The target is a bacterial DUF2249 domain-containing protein, and the sequence shown may be just one domain of it. The binder is an antibody Fv with a heavy chain (HC) and a light chain (LC).

Target sequence: MSDSENLDVRQLVPMQRHSTIFSTWQGLAPGKSFVLINDHDPKPLYYQFDAEHTGKFTWDYLESGPETWRVRIGKTANA

Starting binder: VH: QVQLQESGPGLVKPSETLSLTCAVSGHSMSKFGAWGWIRQPPGRGLEWIGSIFFFGITFTNPSLKSRATISVDTSKNQFSLKLNSVTAADTAVYYCARFDWWYFDPEYWGQGTLVTVSS VL: DIQLTQSPSFLSASVGDRVTIICRASQGIGKYLAWYQQKPGKAPKLLIYAASYLASGVPSRFSGSGSGTEFTLTISSLQPEDFATYYCQQGDWDSFTFGQGTKVEIK

The two are predicted to dock like this:
Amino acid sequence: MSDSENLDVRQLVPMQRHSTIFSTWQGLAPGKSFVLINDHDPKPLYYQFDAEHTGKFTWDYLESGPETWRVRIGKTANA
Amino acid sequence: QVQLQESGPGLVKPSETLSLTCAVSGHSMSKFGAWGWIRQPPGRGLEWIGSIFFFGITFTNPSLKSRATISVDTSKNQFSLKLNSVTAADTAVYYCARFDWWYFDPEYWGQGTLVTVSS
Amino acid sequence: DIQLTQSPSFLSASVGDRVTIICRASQGIGKYLAWYQQKPGKAPKLLIYAASYLASGVPSRFSGSGSGTEFTLTISSLQPEDFATYYCQQGDWDSFTFGQGTKVEIK
Repeated sequence: MSDSENLDVRQLVPMQRHSTIFSTWQGLAPGKSFVLINDHDPKPLYYQFDAEHTGKFTWDYLESGPETWRVRIGKTANA
Repeated sequence: QVQLQESGPGLVKPSETLSLTCAVSGHSMSKFGAWGWIRQPPGRGLEWIGSIFFFGITFTNPSLKSRATISVDTSKNQFSLKLNSVTAADTAVYYCARFDWWYFDPEYWGQGTLVTVSS
Repeated sequence: DIQLTQSPSFLSASVGDRVTIICRASQGIGKYLAWYQQKPGKAPKLLIYAASYLASGVPSRFSGSGSGTEFTLTISSLQPEDFATYYCQQGDWDSFTFGQGTKVEIK
């Protein structure tokens, strides 16, 4: 959404994308979010958040490909 | 370097269960990664069987979903395939692989093991 | 489900030739396509991922291009060690398909 909330991982090498996303999420204040911008559906990342951070994150698709995928990933107010 | 090695019986009788294990070295399976199986009938193309993620979620080729089970033993750094009710059509070289988690491309492959389904 | 069709199914070429292999998807897949090389008796080797990125250690004579439904693998100057079968592959976490393969024979 806003420039300050976008994380475009398409510029990163694949090995760095995962750690960058989780580091960004971990650093969010409760109730805050960022927009992940990716070149494919990041659904496996949702599964990992659900397994490791159940109830502590939010996940909202803003754009669903096929070229560009945008997902708002947030931290719940009591995370 | 990640290395993968398949093991298991090379001959399986029709209607029985094909059972293979992949030993992983150079990377802990309890850490970030996805692991799976791909097969190739003699002289034919490649078919993905299924994958398991380090957090325990499994995805399986819909054509094999009723027969295939993929499991992991993190204490042994191994993962396995069981394929039930095999027929001659299941004769193939079976590869285990580490899948790139982000694009899910099989990056590191085992050497492959031929499994023949025959009486 | 997504089908991948490669053309040609086989080709014969001389050392030094430019070789082009096409992979067509039955529906749009963005840039989510990989290419593999397989030599007889060996496991496939990843060459290209995300349509155009060279995998580690792959010679620069290999290149990939395309998006959507049509993708191309090019070998700019064929070498004797490039005798192999080439596969395209698309997929994500719950669906993987491979093209039927293209066998490249060196004259």

The site combines helical residues, including R17, H18, K43, P44, Y47 and Q48, with strand residues N38 and W69 and loop residues such as D39, H40 and P66. Numbering runs sequentially along each chain rather than following an antibody scheme.

All structures and effects on binding here come from computation, not experiment. Each variant is compared with the template, the best design up to that point.

## Variant 1

Problem: What happens when HC F32→Y, F55→W and W102→Y are combined, one in each heavy-chain CDR?

Solution: The set is predicted to weaken binding. In the template, HC F32 meets target H18, HC F55 covers target Y47, Q48 and A51, and HC W102 lies against target R17, I21, N38 and H40. The variant cannot be placed reliably, and no single edit can be blamed.

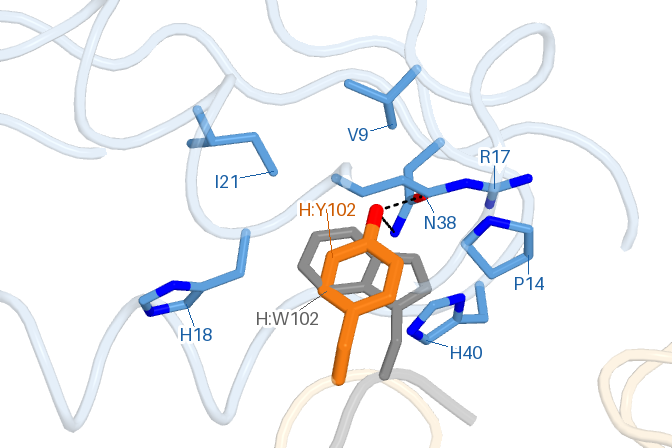
HC W102→Y is shown near target R17, I21, N38 and H40, with the old side chain gray, the new one orange and target residues blue. Throughout, dashed lines are the polar contacts of just the one model drawn; only those that persist from model to model count as bonds in the text.

## Variant 2

Problem: How does LC G30→S in CDR-L1 fare?

Solution: It is predicted to be harmless. Glycine grazes target P66 and E67, while serine grazes only P66, its hydroxyl finding no steady partner. The template stays.

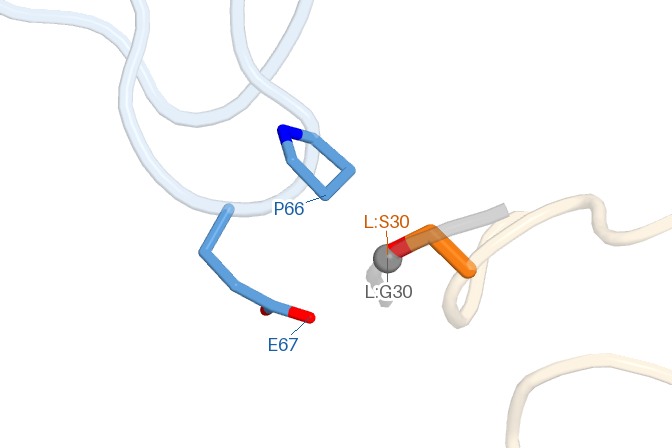
LC G30→S is shown with target P66 and E67.

## Variant 3

Problem: What does LC G30→A do at the same position?

Solution: Predicted binding is about the same. Alanine also just brushes target P66, suggesting that this edge of the interface has room for a small side chain. The edit is not kept.

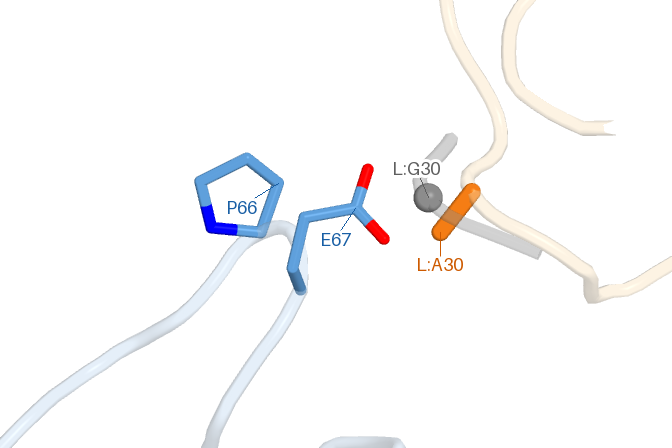
LC G30→A is shown beside target P66 and E67.

## Variant 4

Problem: What is the effect of LC Y32→W in CDR-L1?

Solution: The edit is predicted to be tolerated. Tyrosine rests against target H40, and the larger tryptophan reaches D39 too. However, HC Y103 loses contact with both, including its hydrogen bond to D39, so gain and loss may cancel. The template is unchanged.

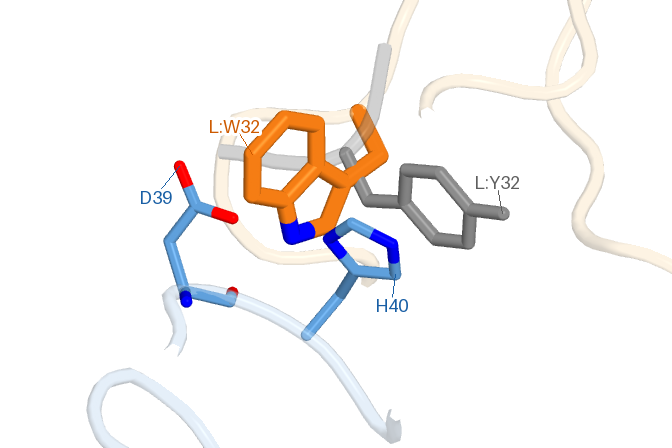
LC Y32→W is shown with target D39 and H40.

## Variant 5

Problem: How does HC F55→Y in CDR-H2 compare?

Solution: Little change in binding is predicted. Tyrosine keeps contact with target A51 and hydrogen-bonds to E52, but gives up Y47 and Q48. HC W101 also loses target P44, and HC W102 its hydrogen bond to target N38. The new bond appears merely to offset these losses, and the edit is dropped.

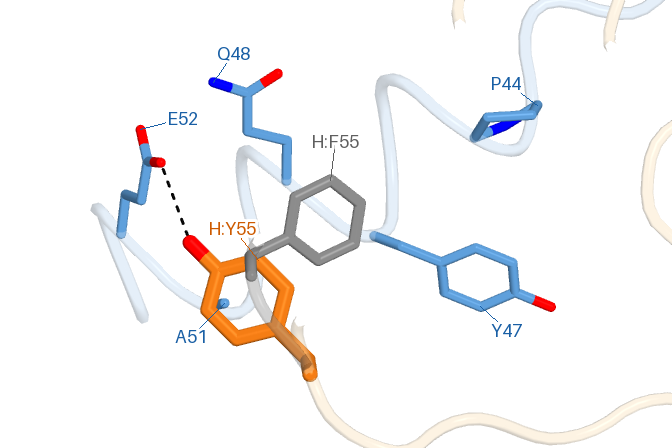
HC F55→Y is shown with target P44, Y47, Q48, A51 and E52.

## Variant 6

Problem: What follows from HC W102→Q in CDR-H3?

Solution: This edit is predicted to be damaging. Tryptophan fits among target R17, I21, N38 and H40, hydrogen-bonding to N38 and, through a backbone bond, to H40. With glutamine, no dependable binding arrangement emerges. Glutamine can donate hydrogen bonds but lacks the broad ring surface, which probably anchors this loop.

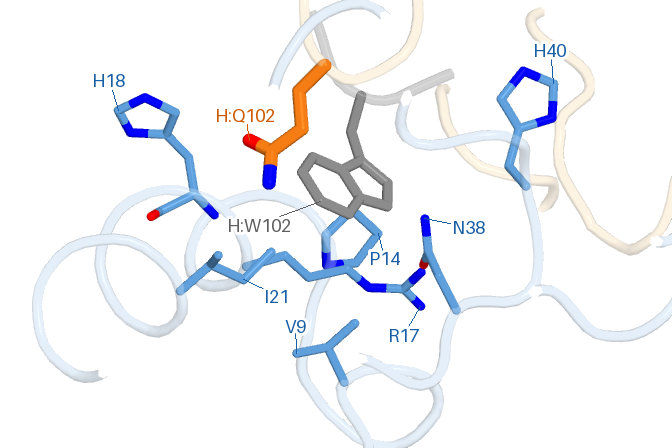
HC W102→Q is shown among target R17, H18, I21, N38 and H40.

## Variant 7

Problem: What does HC F32→Q do in CDR-H1?

Solution: It is predicted to be harmless. Glutamine preserves phenylalanine's contact with target H18 and adds a hydrogen bond to it, while HC W102 loses its bond to target N38. An aromatic ring seems optional here, but the template stays.

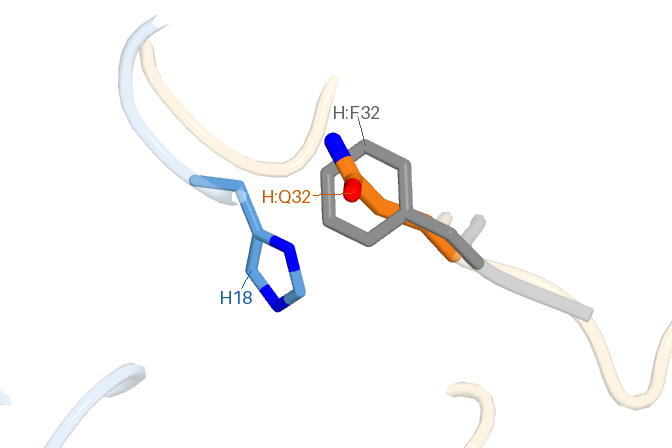
HC F32→Q is shown with target H18.

## Variant 8

Problem: How does HC F54→D in CDR-H2 fare?

Solution: It is predicted to strengthen binding, and the variant becomes the template. Phenylalanine lay against target Q48, whereas aspartate makes no lasting target contact, and HC I57 loses target Y47. The contacts do not explain the gain. A polar residue may simply suit an exposed loop position.

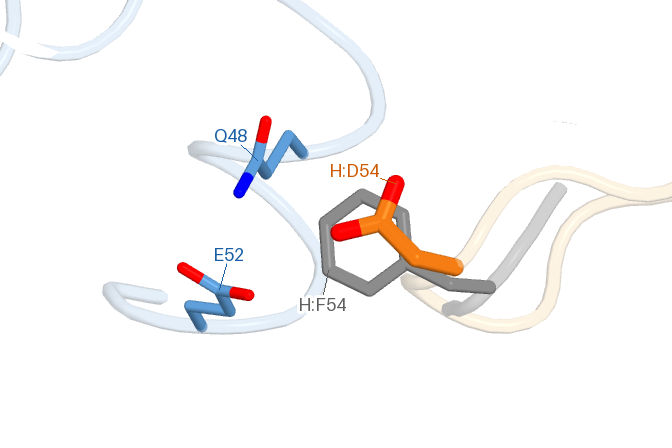
HC F54→D is shown near target Q48 and E52.

## Variant 9

Problem: What comes of combining HC F53→L and D54→G in CDR-H2 with LC Y32→G?

Solution: Together they are predicted to be harmful. HC position 53 shifts from target P44 to Y47, and position 54 remains out of contact. LC Y32, which in this template touches target D39 and H40 and hydrogen-bonds to their backbone, gives way to a glycine that does neither. HC W102 also loses its bond to target N38. The stripped side chain is a plausible cause, but it is not isolated.

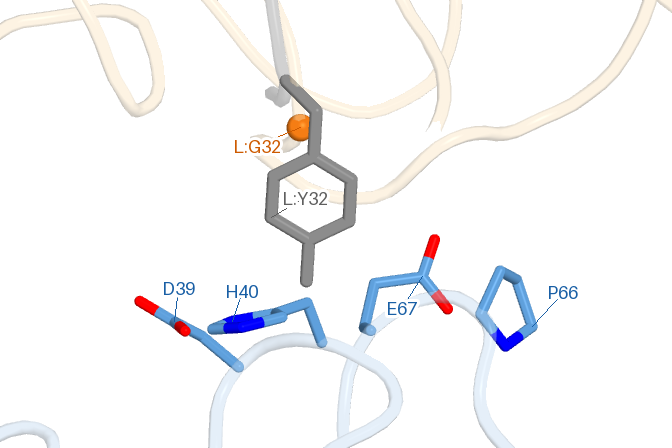
LC Y32→G is shown with target D39, H40, P66 and E67.

## Variant 10

Problem: What is the effect of HC Y103→D in CDR-H3?

Solution: Binding is predicted to weaken. Tyrosine contacts target P14, R17, D39 and H40, with hydrogen bonds to R17 and D39. Aspartate only skims P14, and a new bond from LC Y32 to target H40 does not compensate. Aspartate is probably too short to bridge these residues, and target D39 may repel it.

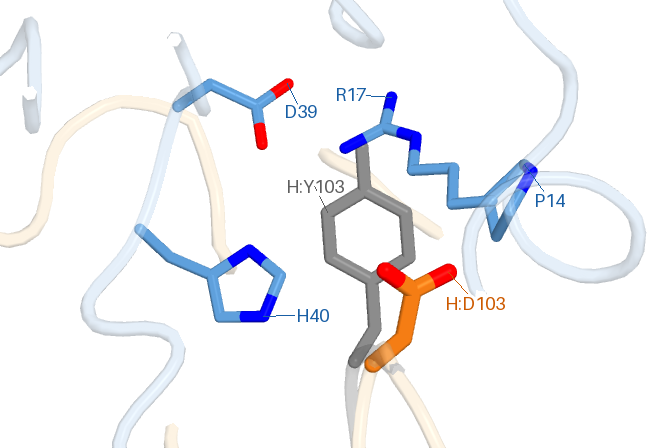
HC Y103→D is shown with target P14, R17, D39 and H40.

## Variant 11

Problem: How do LC G30→S and Y32→Q in CDR-L1 fare together with LC W93→I in CDR-L3?

Solution: The combination is predicted to be advantageous, and all three edits enter the template. LC S30 hydrogen-bonds to the backbone of target P66. LC Q32 still touches target H40, though it loses D39 and tyrosine's backbone bonds. LC I93 keeps tryptophan's contacts with target K43, P44 and Y47.

Meanwhile, LC D92 and D94 gain salt bridges to target K43. Less bulk between them may let both acids approach the lysine, but no one edit can take the credit. LC G30→S alone was neutral in the earlier template.

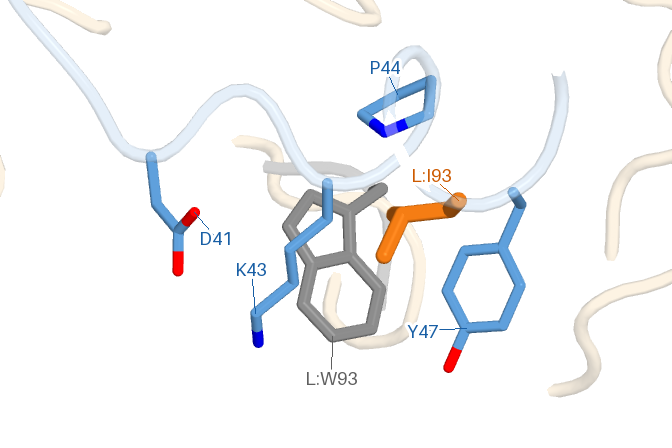
LC W93→I is shown with target D41, K43, P44 and Y47.

## Variant 12

Problem: What happens with HC W102→Y, HC Y103→G and LC I93→W?

Solution: They are predicted to weaken binding greatly, and no credible complex emerges. The HC edits change both rings that engaged the target around R17 and H40, while the LC edit restores bulk where isoleucine met target K43, P44 and Y47. Variants 6 and 10 make the HC edits likely suspects, though their shares are unknown.

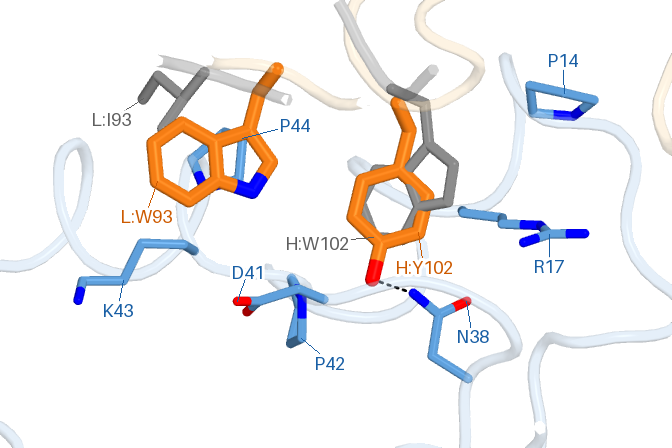
HC W102→Y and LC I93→W are shown with target R17, N38, K43 and P44.

## Variant 13

Problem: What does HC F55→N do in CDR-H2?

Solution: It is predicted to be highly damaging. Phenylalanine covers target P44, Y47 and Q48 in this template, while asparagine only brushes Y47 and A51. Other HC residues gain contacts, but not enough to compensate. Since tyrosine was tolerated, this helical surface seems to favor an aromatic ring over a short polar group.

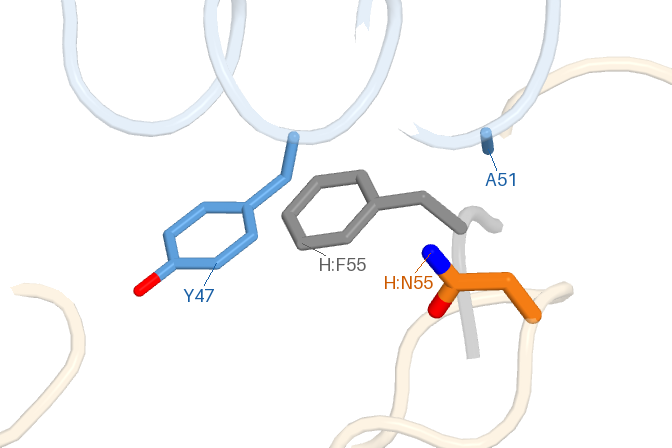
HC F55→N is shown near target Y47 and A51, with the old binder overlaid on the new pose.

## Variant 14

Problem: How does LC F96→P in CDR-L3 compare?

Solution: The edit is predicted to be helpful and joins the template. Neither residue steadily touches the target. LC S30 gains contact with target H40, while HC F104 loses target P44 and LC D92 fits less closely against target K43, keeping its salt bridge. These shifts offer no clear explanation, though proline may stiffen the loop in a useful shape.

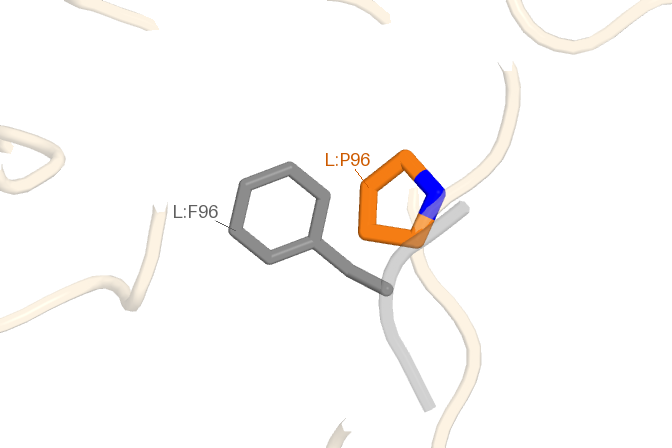
LC F96→P is shown, with no target residue near enough to draw.

## Variant 15

Problem: What follows from HC F32→L in CDR-H1?

Solution: It is predicted to be harmful. Leucine still touches target H18, but the distant salt bridge from LC D94 to target K43 disappears. Phenylalanine and the tolerated glutamine both offer flat groups to the histidine, so branched leucine may fit less well and shift the binder.

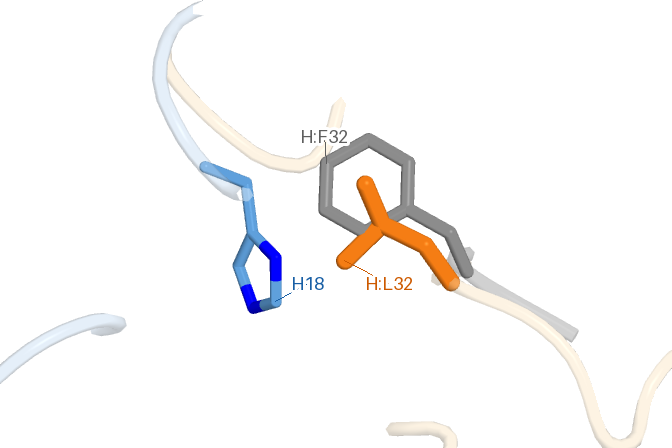
HC F32→L is shown beside target H18.

## Variant 16

Problem: What is the joint effect of HC F32→H, HC F55→S and LC S30→I?

Solution: A large loss of binding is predicted, with no trustworthy placement of the binder. The edits replace the rings facing target H18, Y47 and Q48, along with a serine that now hydrogen-bonds to target W69 and the P66 backbone. HC F55→S resembles variant 13 in putting a small polar residue there, but any of the edits could contribute.

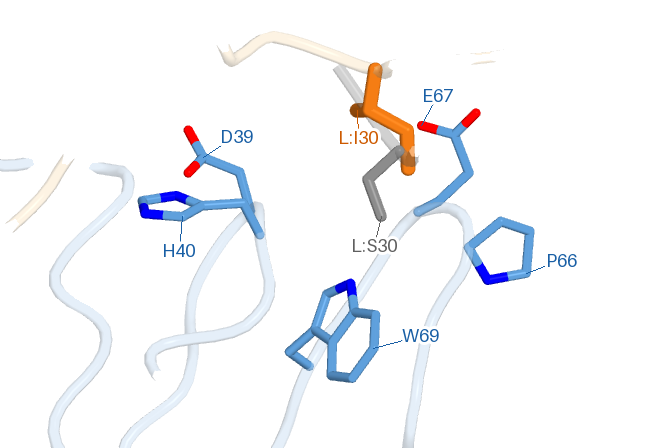
LC S30→I is shown with target D39, H40, P66, E67 and W69.

## Variant 17

Problem: How does LC I93→T in CDR-L3 fare?

Solution: It is predicted to be tolerated. Threonine, branched like isoleucine, keeps the contacts with target K43, P44 and Y47, and LC D94 gains a hydrogen bond to Y47. A compact side chain seems sufficient, but the template retains isoleucine.

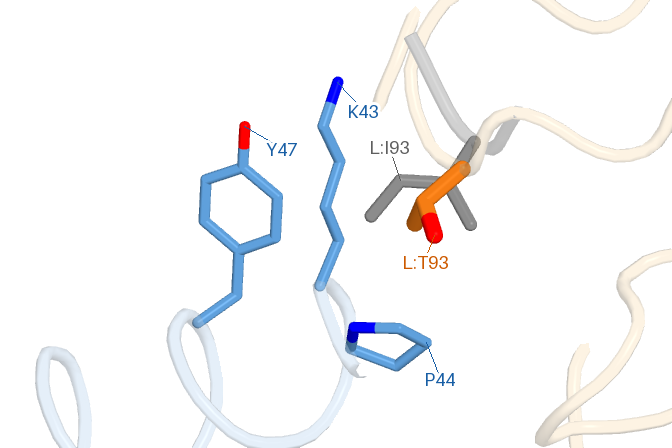
LC I93→T is shown with target K43, P44 and Y47.

## Variant 18

Problem: What results from HC F59→H in CDR-H2, LC S30→P in CDR-L1 and LC D92→E in CDR-L3?

Solution: The set is predicted to weaken binding. HC H59 trades ring contact with target Y47 for a hydrogen bond. LC P30 still touches target H40 but loses serine's bonds to P66 and W69. Both salt bridges to target K43 disappear, as does the bond from HC W102 to target N38. These polar losses probably outweigh the contacts gained, although the edits cannot be separated.

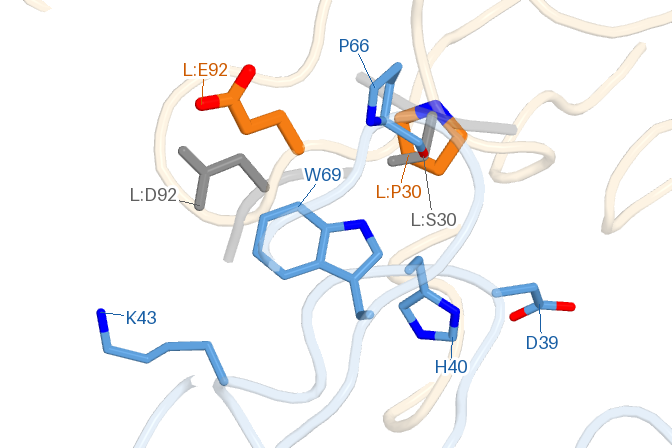
LC S30→P and D92→E are shown with target H40, K43, P66 and W69.

## The resulting design

The best design overall is variant 14, carrying HC F54→D and LC G30→S, Y32→Q, W93→I and F96→P. It is predicted to bind far better than the starting design, with moderate confidence in the modelled interface.

Final binder: VH: QVQLQESGPGLVKPSETLSLTCAVSGHSMSKFGAWGWIRQPPGRGLEWIGSIFDFGITFTNPSLKSRATISVDTSKNQFSLKLNSVTAADTAVYYCARFDWWYFDPEYWGQGTLVTVSS VL: DIQLTQSPSFLSASVGDRVTIICRASQGISKQLAWYQQKPGKAPKLLIYAASYLASGVPSRFSGSGSGTEFTLTISSLQPEDFATYYCQQGDIDSPTFGQGTKVEIK

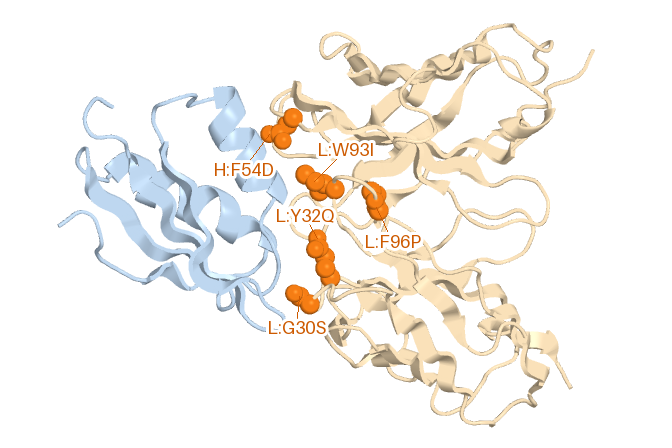
The whole final complex is shown with the target pale blue, the binder pale orange and side chains that differ from the start as orange spheres.

## What this target wants

The predictions favor large aromatic side chains in CDR-H3. HC W102 fits among target R17, I21, N38 and H40, and HC Y103 bridges target R17 and D39. HC W101 lies against target H18, P44, L45 and Q48, though it was never varied. HC position 55 favors an aromatic ring along the helix bearing target Y47, and HC position 32 accepts phenylalanine or glutamine beside target H18.

On the light chain, the favored arrangement has LC D92 and D94 paired with target K43 and a compact residue between them. LC S30 hydrogen-bonds to target P66 and W69, and LC Q32 rests against target H40. These features arose together, so their separate worth is uncertain. HC D54 and LC P96 are favored without steady target contact.

The predictions argue against small or polar replacements for the rings at HC 55, 102 and 103, against leucine at HC 32, and against edits that cost the salt bridges to target K43. An added hydrogen bond is expected to bring little when existing contacts are lost in exchange.